# Reshaping a minibinder against a Bacteroidota four helix bundle protein

The target is a four helix bundle protein from Bacteroidota.

Target sequence: MQNFKELHIWQESMELVKEIYIITSAYPEAEKFGLVQQMRRAAVSIPSNIAEGAGRNSLLEFKRFLTISISSSNELETQLGISEMMDFIEEDVSKELQHKINILRKRVYSFIKAIDHSTNTISKT

Starting binder: MTLEELKEERKEERIRPLFEDLEWLFRMIRRQRAAAGGGSGDDEEEEEEEYYKEIKREVLEDLEEDDEEEEEEEEQ

Backbone model:
Amino acid sequence: MQNFKELHIWQESMELVKEIYIITSAYPEAEKFGLVQQMRRAAVSIPSNIAEGAGRNSLLEFKRFLTISISSSNELETQLGISEMMDFIEEDVSKELQHKINILRKRVYSFIKAIDHSTNTISKT
Amino acid sequence: MTLEELKEERKEERIRPLFEDLEWLFRMIRRQRAAAGGGSGDDEEEEEEEYYKEIKREVLEDLEEDDEEEEEEEEQ
């Protein structure tokens, strides 16, 4: 049995969730049910969908969940940019987290490419 | 140990998690093919190994670009 907890993309996305919870704890109280809630939801979605996809018996389902993780990473990156514009976080913190998201996204894309190659039918003669 | 050897060692430490994850994925792919009644494995394994090498090459090229950008940022 393969264990999704062995995946580095899962482990690193879990660390990203922790970092998002830490930085959003310092946001203004007015954002508790606004940007804070949205960012935490987007962050948690990344490892959650990696794990869900890994548990499926279908490569197409795995790809579907990985695509959701990528979409959530794009949402989170946007929310980090908004946080920086509002001065809720410093520029260097925002850039570091965006870099981690970019690395994670590239790794998830490598999975999708490998699945696509594997599911493409190679002509037999 | 030379500077080039240190750079290669740091590069390998950065790429190892990526390749371990890809190996995890290829094990899942093989298991899915076996469950679907996949037949002969020899030709399919050879094609998967060639594709795996191609993905590794692309990942290594991306890491080389990222390393160059990081070095420039640290110098500035």

Every structure and change in binding described here is a prediction, not a measurement.

## The middle of the first helix

The starting binder is the initial reference, and the first design adds W24H and L25R. W24 lies against the target's Q2, N3, L7, A54 and F62, while L25 meets F62, F111 and I115. The pair is expected to reduce affinity sharply. No reliable binding pose emerges, probably because a smaller ring and a charge suit this hydrophobic patch poorly.

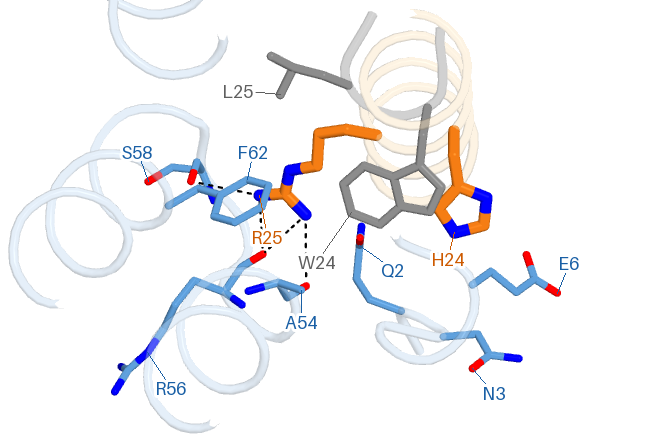
W24H and L25R near the target's Q2, N3 and F62, with old side chains gray, new ones orange and target residues blue. These views use one predicted model apiece and draw its polar contacts as dashes; the description keeps to bonds found in a majority of the models.

Next come E20I, D21T and L22F. E20 hydrogen-bonds to the target's H8, D21 to the backbone of H8 and I9, and L22 touches F111. A large drop in affinity is expected, and the pose is uncertain. Losing the acidic hydrogen-bond acceptors is a plausible cause, though the bulkier F22 may contribute.

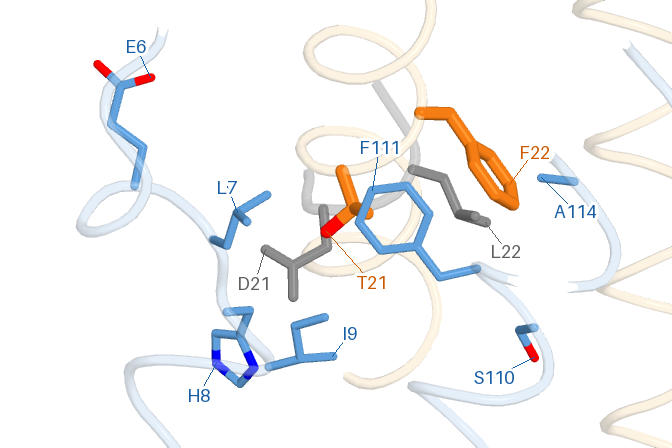
D21T and L22F beside the target's H8, I9 and F111.

L25K changes the leucine facing the target's F62, F111 and I115, while E58R, on the binder's second helix, replaces a residue that grazes K113. This design is expected to reduce affinity greatly. It has no dependable pose, and burying a charge at position 25 is again a likely problem.

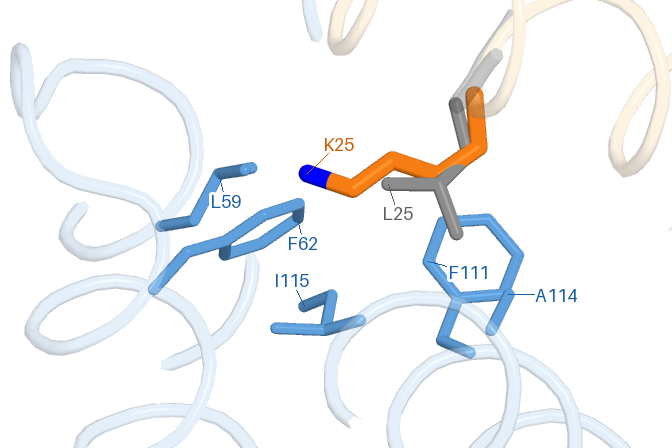
L25K, laid onto the earlier design's pose, near the target's F62, F111 and I115.

L25P alters the same leucine, together with L18M and R31Y. L18 rests against the target's R107, and R31 hydrogen-bonds to Q2. Affinity is expected to fall steeply, with no trustworthy pose. Proline lacks the backbone NH a helix needs, making it the main suspect.

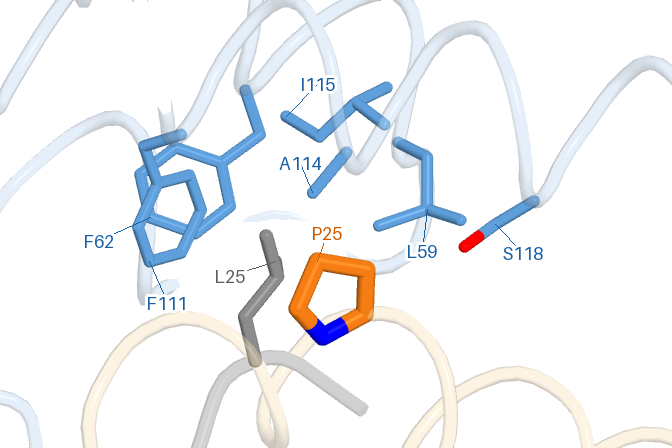
L25P beside the target's F62, F111 and I115.

D21N changes the aspartate bonded to the backbone of the target's H8 and I9, and F26R replaces a ring that skims A114. Together they are expected to reduce affinity markedly, leaving the pose unresolved. Like threonine, asparagine lacks the negative charge that suits backbone NH groups, although neither is tested alone.

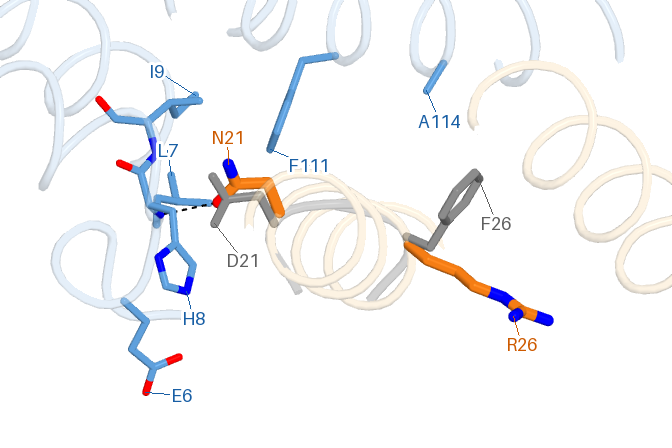
D21N and F26R with the target's H8, I9, F111 and A114.

## Along the flanks of the interface

The next design combines P17L, Q32L and E54A. P17 touches the target's H8, Q32 contacts L59 and hydrogen-bonds to the N57 backbone, and E54 has no lasting partner. The combination is expected to enhance affinity and becomes the reference. L17 still meets H8, L32 lies against N57 and L59, and the binder's Y51, I55 and E58 gain contacts with the target's H117. Removing a helical proline and giving L59 a nonpolar neighbor may both help.

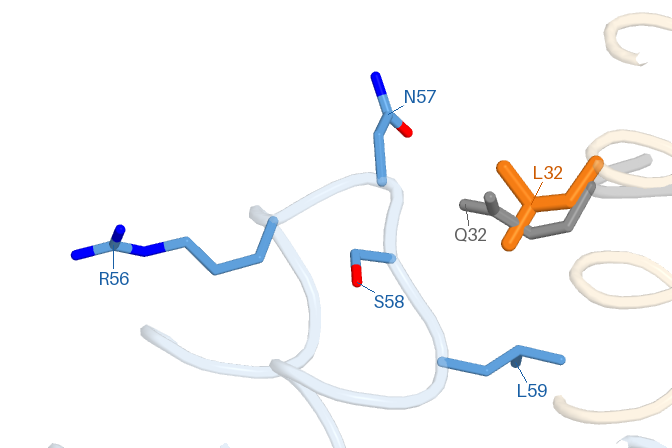
Q32L beside the target's N57 and L59.

L18Q, L32V and D66E alter residues that meet the target's R107, N57 and L59, and K106, respectively. Affinity is expected to stay about the same. Q18 and V32 keep their partners, but E66 loses the salt bridge to K106, and the recently gained H117 contacts disappear. These contacts appear dispensable here.

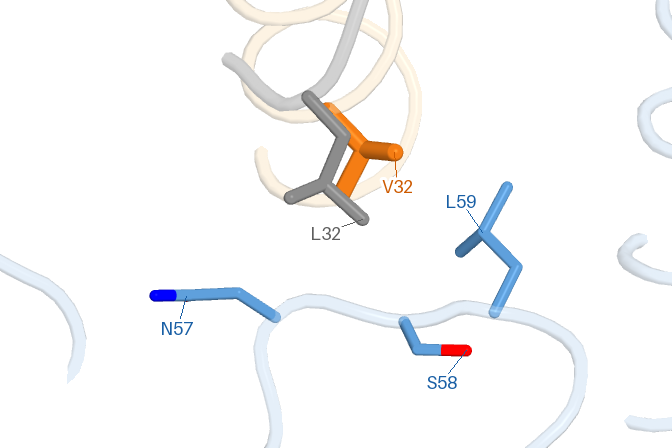
L32V near the target's N57 and L59.

R14Y replaces an arginine that brushes the target's H99, I103 and R107, while I29A shortens a side chain touching L59 and S118. Little change in affinity is expected. Y14 settles against I103 and R107 as A29 nearly loses contact, so a gain may offset a loss.

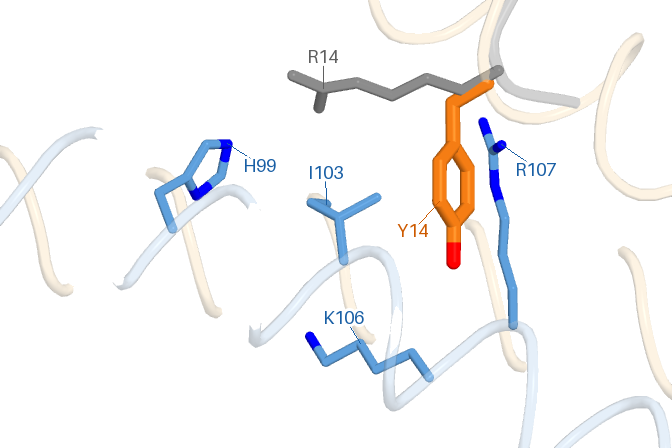
R14Y with the target's H99, I103 and R107.

I29V trims that same isoleucine beside the target's L59 and S118, and L63F enlarges a residue with no persistent contact. This pair is expected to enhance affinity and is carried forward. V29 keeps both partners, F63 reaches K106, and the binder's L25 and V59 now meet the target's A114. The ring may cover the hydrocarbon stretch of the lysine, though either replacement could be responsible.

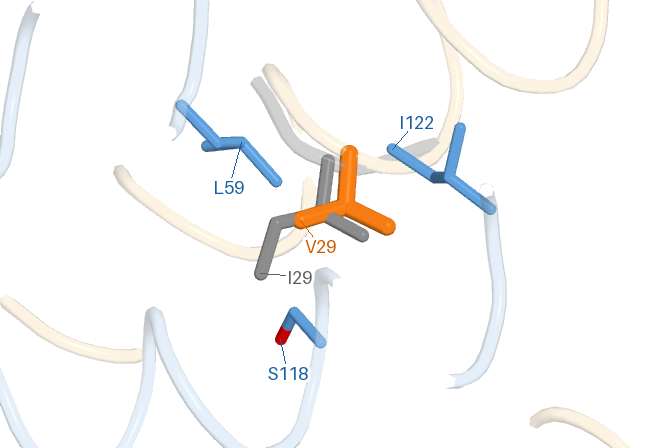
I29V among the target's L59, S118 and I122.

In this reference, R14 touches the target's I103 and D66 touches K106. R14D with D66S is expected to leave affinity essentially unchanged. D14 forms a salt bridge with R107, and S66 hydrogen-bonds to K106. Water competes for exposed polar groups, which may explain why the new bridge adds little.

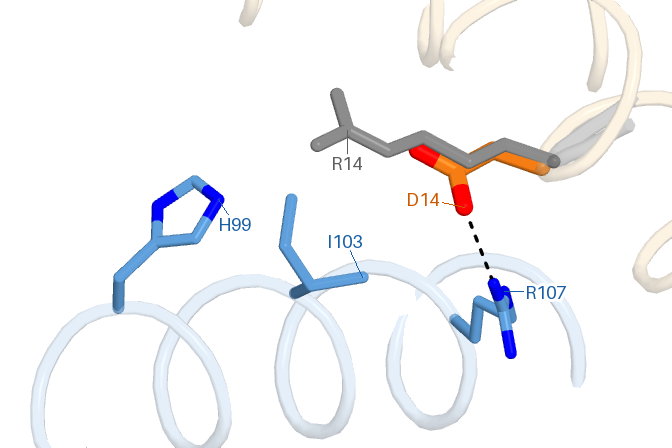
R14D near the target's I103 and R107.

L18Q returns with E20N and D62Y. L18 grazes the target's R107 and S110, E20 hydrogen-bonds to H8, and D62 forms a salt bridge with K113. The design is expected to reduce affinity. Q18 gains a hydrogen bond to S110, but N20 loses its bond to H8 and Y62 contacts K106 instead of K113. Since L18Q was tolerated earlier, losing the acids is the likelier cause, even though the binder's E58 now pairs with K113.

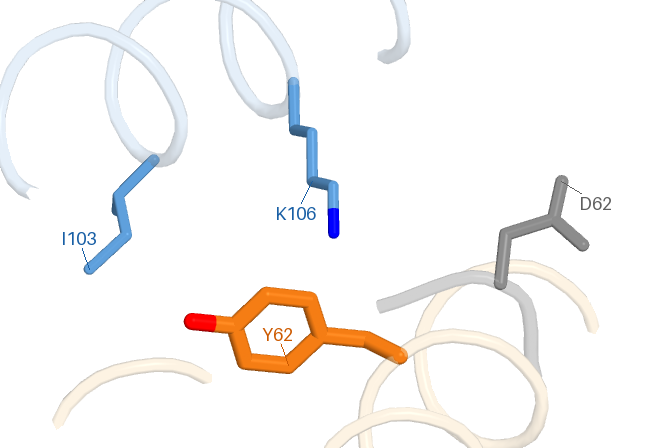
D62Y near the target's I103 and K106, with the old binder laid onto the new pose.

## Position 28 and its surroundings

M28L changes a residue touching the target's N57, L59 and F62, while I15K and F19A replace residues with no regular target contact. The trio is expected to enhance affinity, making it the new reference. L28 keeps F62 and a backbone hydrogen bond to Q2 but leaves N57 and L59, and K15 and A19 stay clear of the target. The contacts do not readily explain the gain.

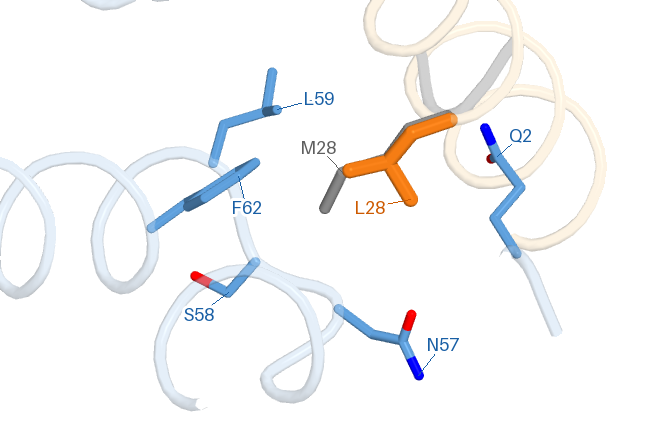
M28L beside the target's Q2, L59 and F62.

L28S, R33S and D67E follow. L28 leans on the target's F62, R33 lies along I122 and T125, and D67 brushes K106. Lower affinity is expected. S28 hydrogen-bonds to Q2 but no longer reaches F62, and S33 and E67 have no stable partners. The short serines probably leave useful surface uncovered.

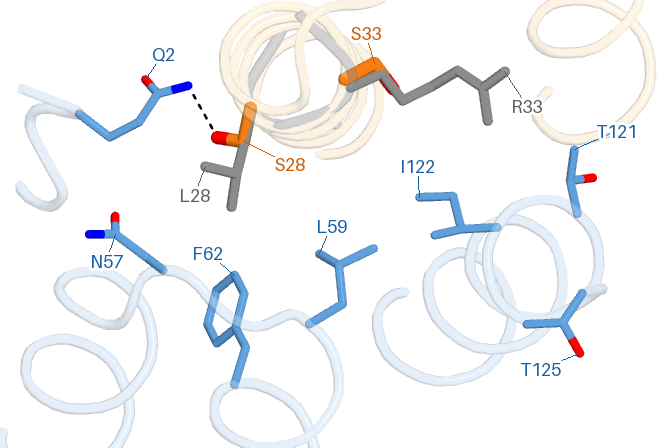
L28S and R33S with the target's Q2, F62, I122 and T125.

## The second helix and the connecting loop

D67L and E69A replace acids that, respectively, skim the target's K106 and make no sustained contact. They are expected to enhance affinity and join the reference. L67 only grazes I103, A69 stays out of contact, and the binder's R14 gains a hydrogen bond to the target's H99. Easing repulsion in this very acidic stretch may steady the helix.

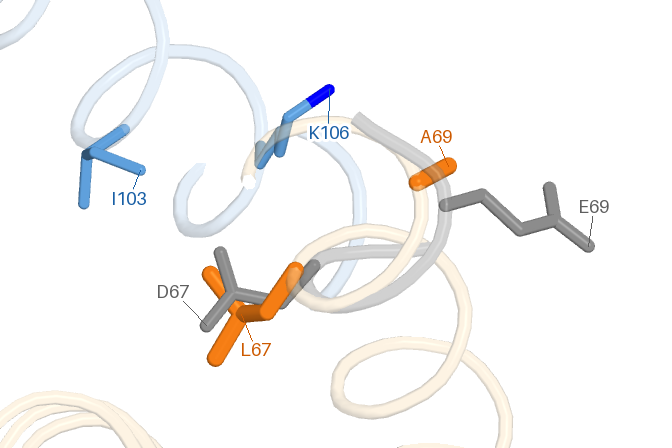
D67L and E69A near the target's I103 and K106.

G41S, in the loop, and E46A, on the second helix, change residues that do not engage the target. No real shift in affinity is expected. The new side chains also stay away, which probably explains the result.

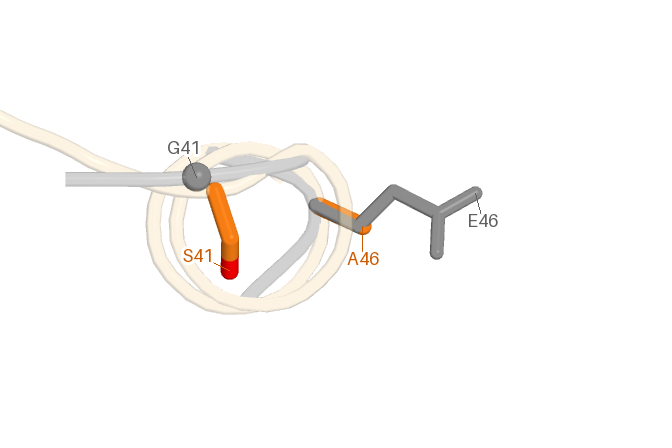
G41S and E46A, with no target residue close enough to be drawn.

R27S and E70G replace residues forming salt bridges with the target's E6 and K106, respectively. Affinity is expected to hold roughly level, so the reference stands. Both bridges vanish, with S27 only brushing Q2 and G70 brushing K106, which suggests these ion pairs contribute little.

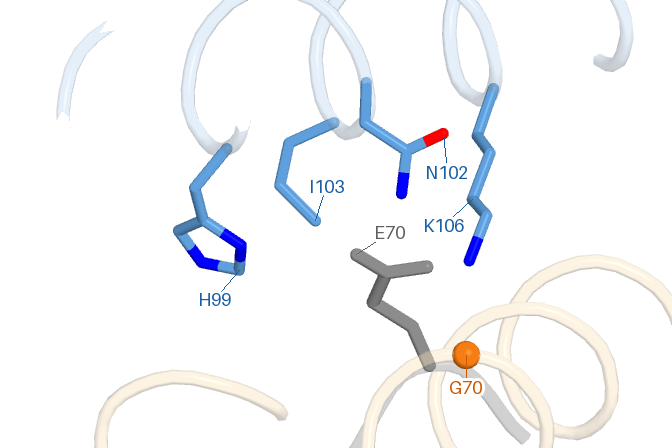
E70G near the target's I103 and K106.

## What this target wants from a binder

The best design carries I15K, P17L, F19A, M28L, I29V, Q32L, E54A, L63F, D67L and E69A. It is expected to enhance affinity greatly over the start, and its interface is modelled with confidence.

Best binder: MTLEELKEERKEERKRLLAEDLEWLFRLVRRLRAAAGGGSGDDEEEEEEEYYKAIKREVLEDFEEDLEAEEEEEEQ

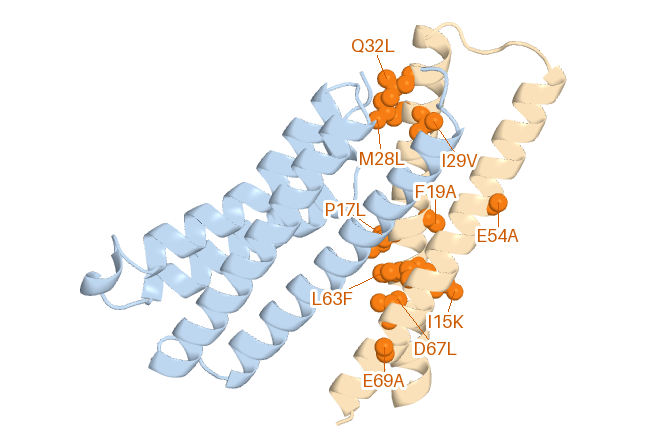
The whole final complex, with the target pale blue, the binder pale orange and side chains that differ from the start as orange spheres.

Because replacements come in groups, each position's role is an inference. The predictions favor a hydrophobic core on the binder's first helix: a large aromatic at 24 and leucines at 25 and 28, covering the target's L7, F62, F111 and I115. Beside it, they favor D21 against the backbone of the target's H8 and I9, E20 at H8, and aliphatic residues at 29 and 32 around L59.

On the binder's second helix, they favor nonpolar I55 and V59 near the target's A114, an acid at 62 for K113, and F63 alongside K106 and R107. Binder positions 14, 27, 66 and 70 look tolerant, and their salt bridges seem optional.

The predictions argue against a positive charge or proline at binder position 25, neutral replacements for the acids at 20 and 21, and shrinking 28 and 33 together to serine.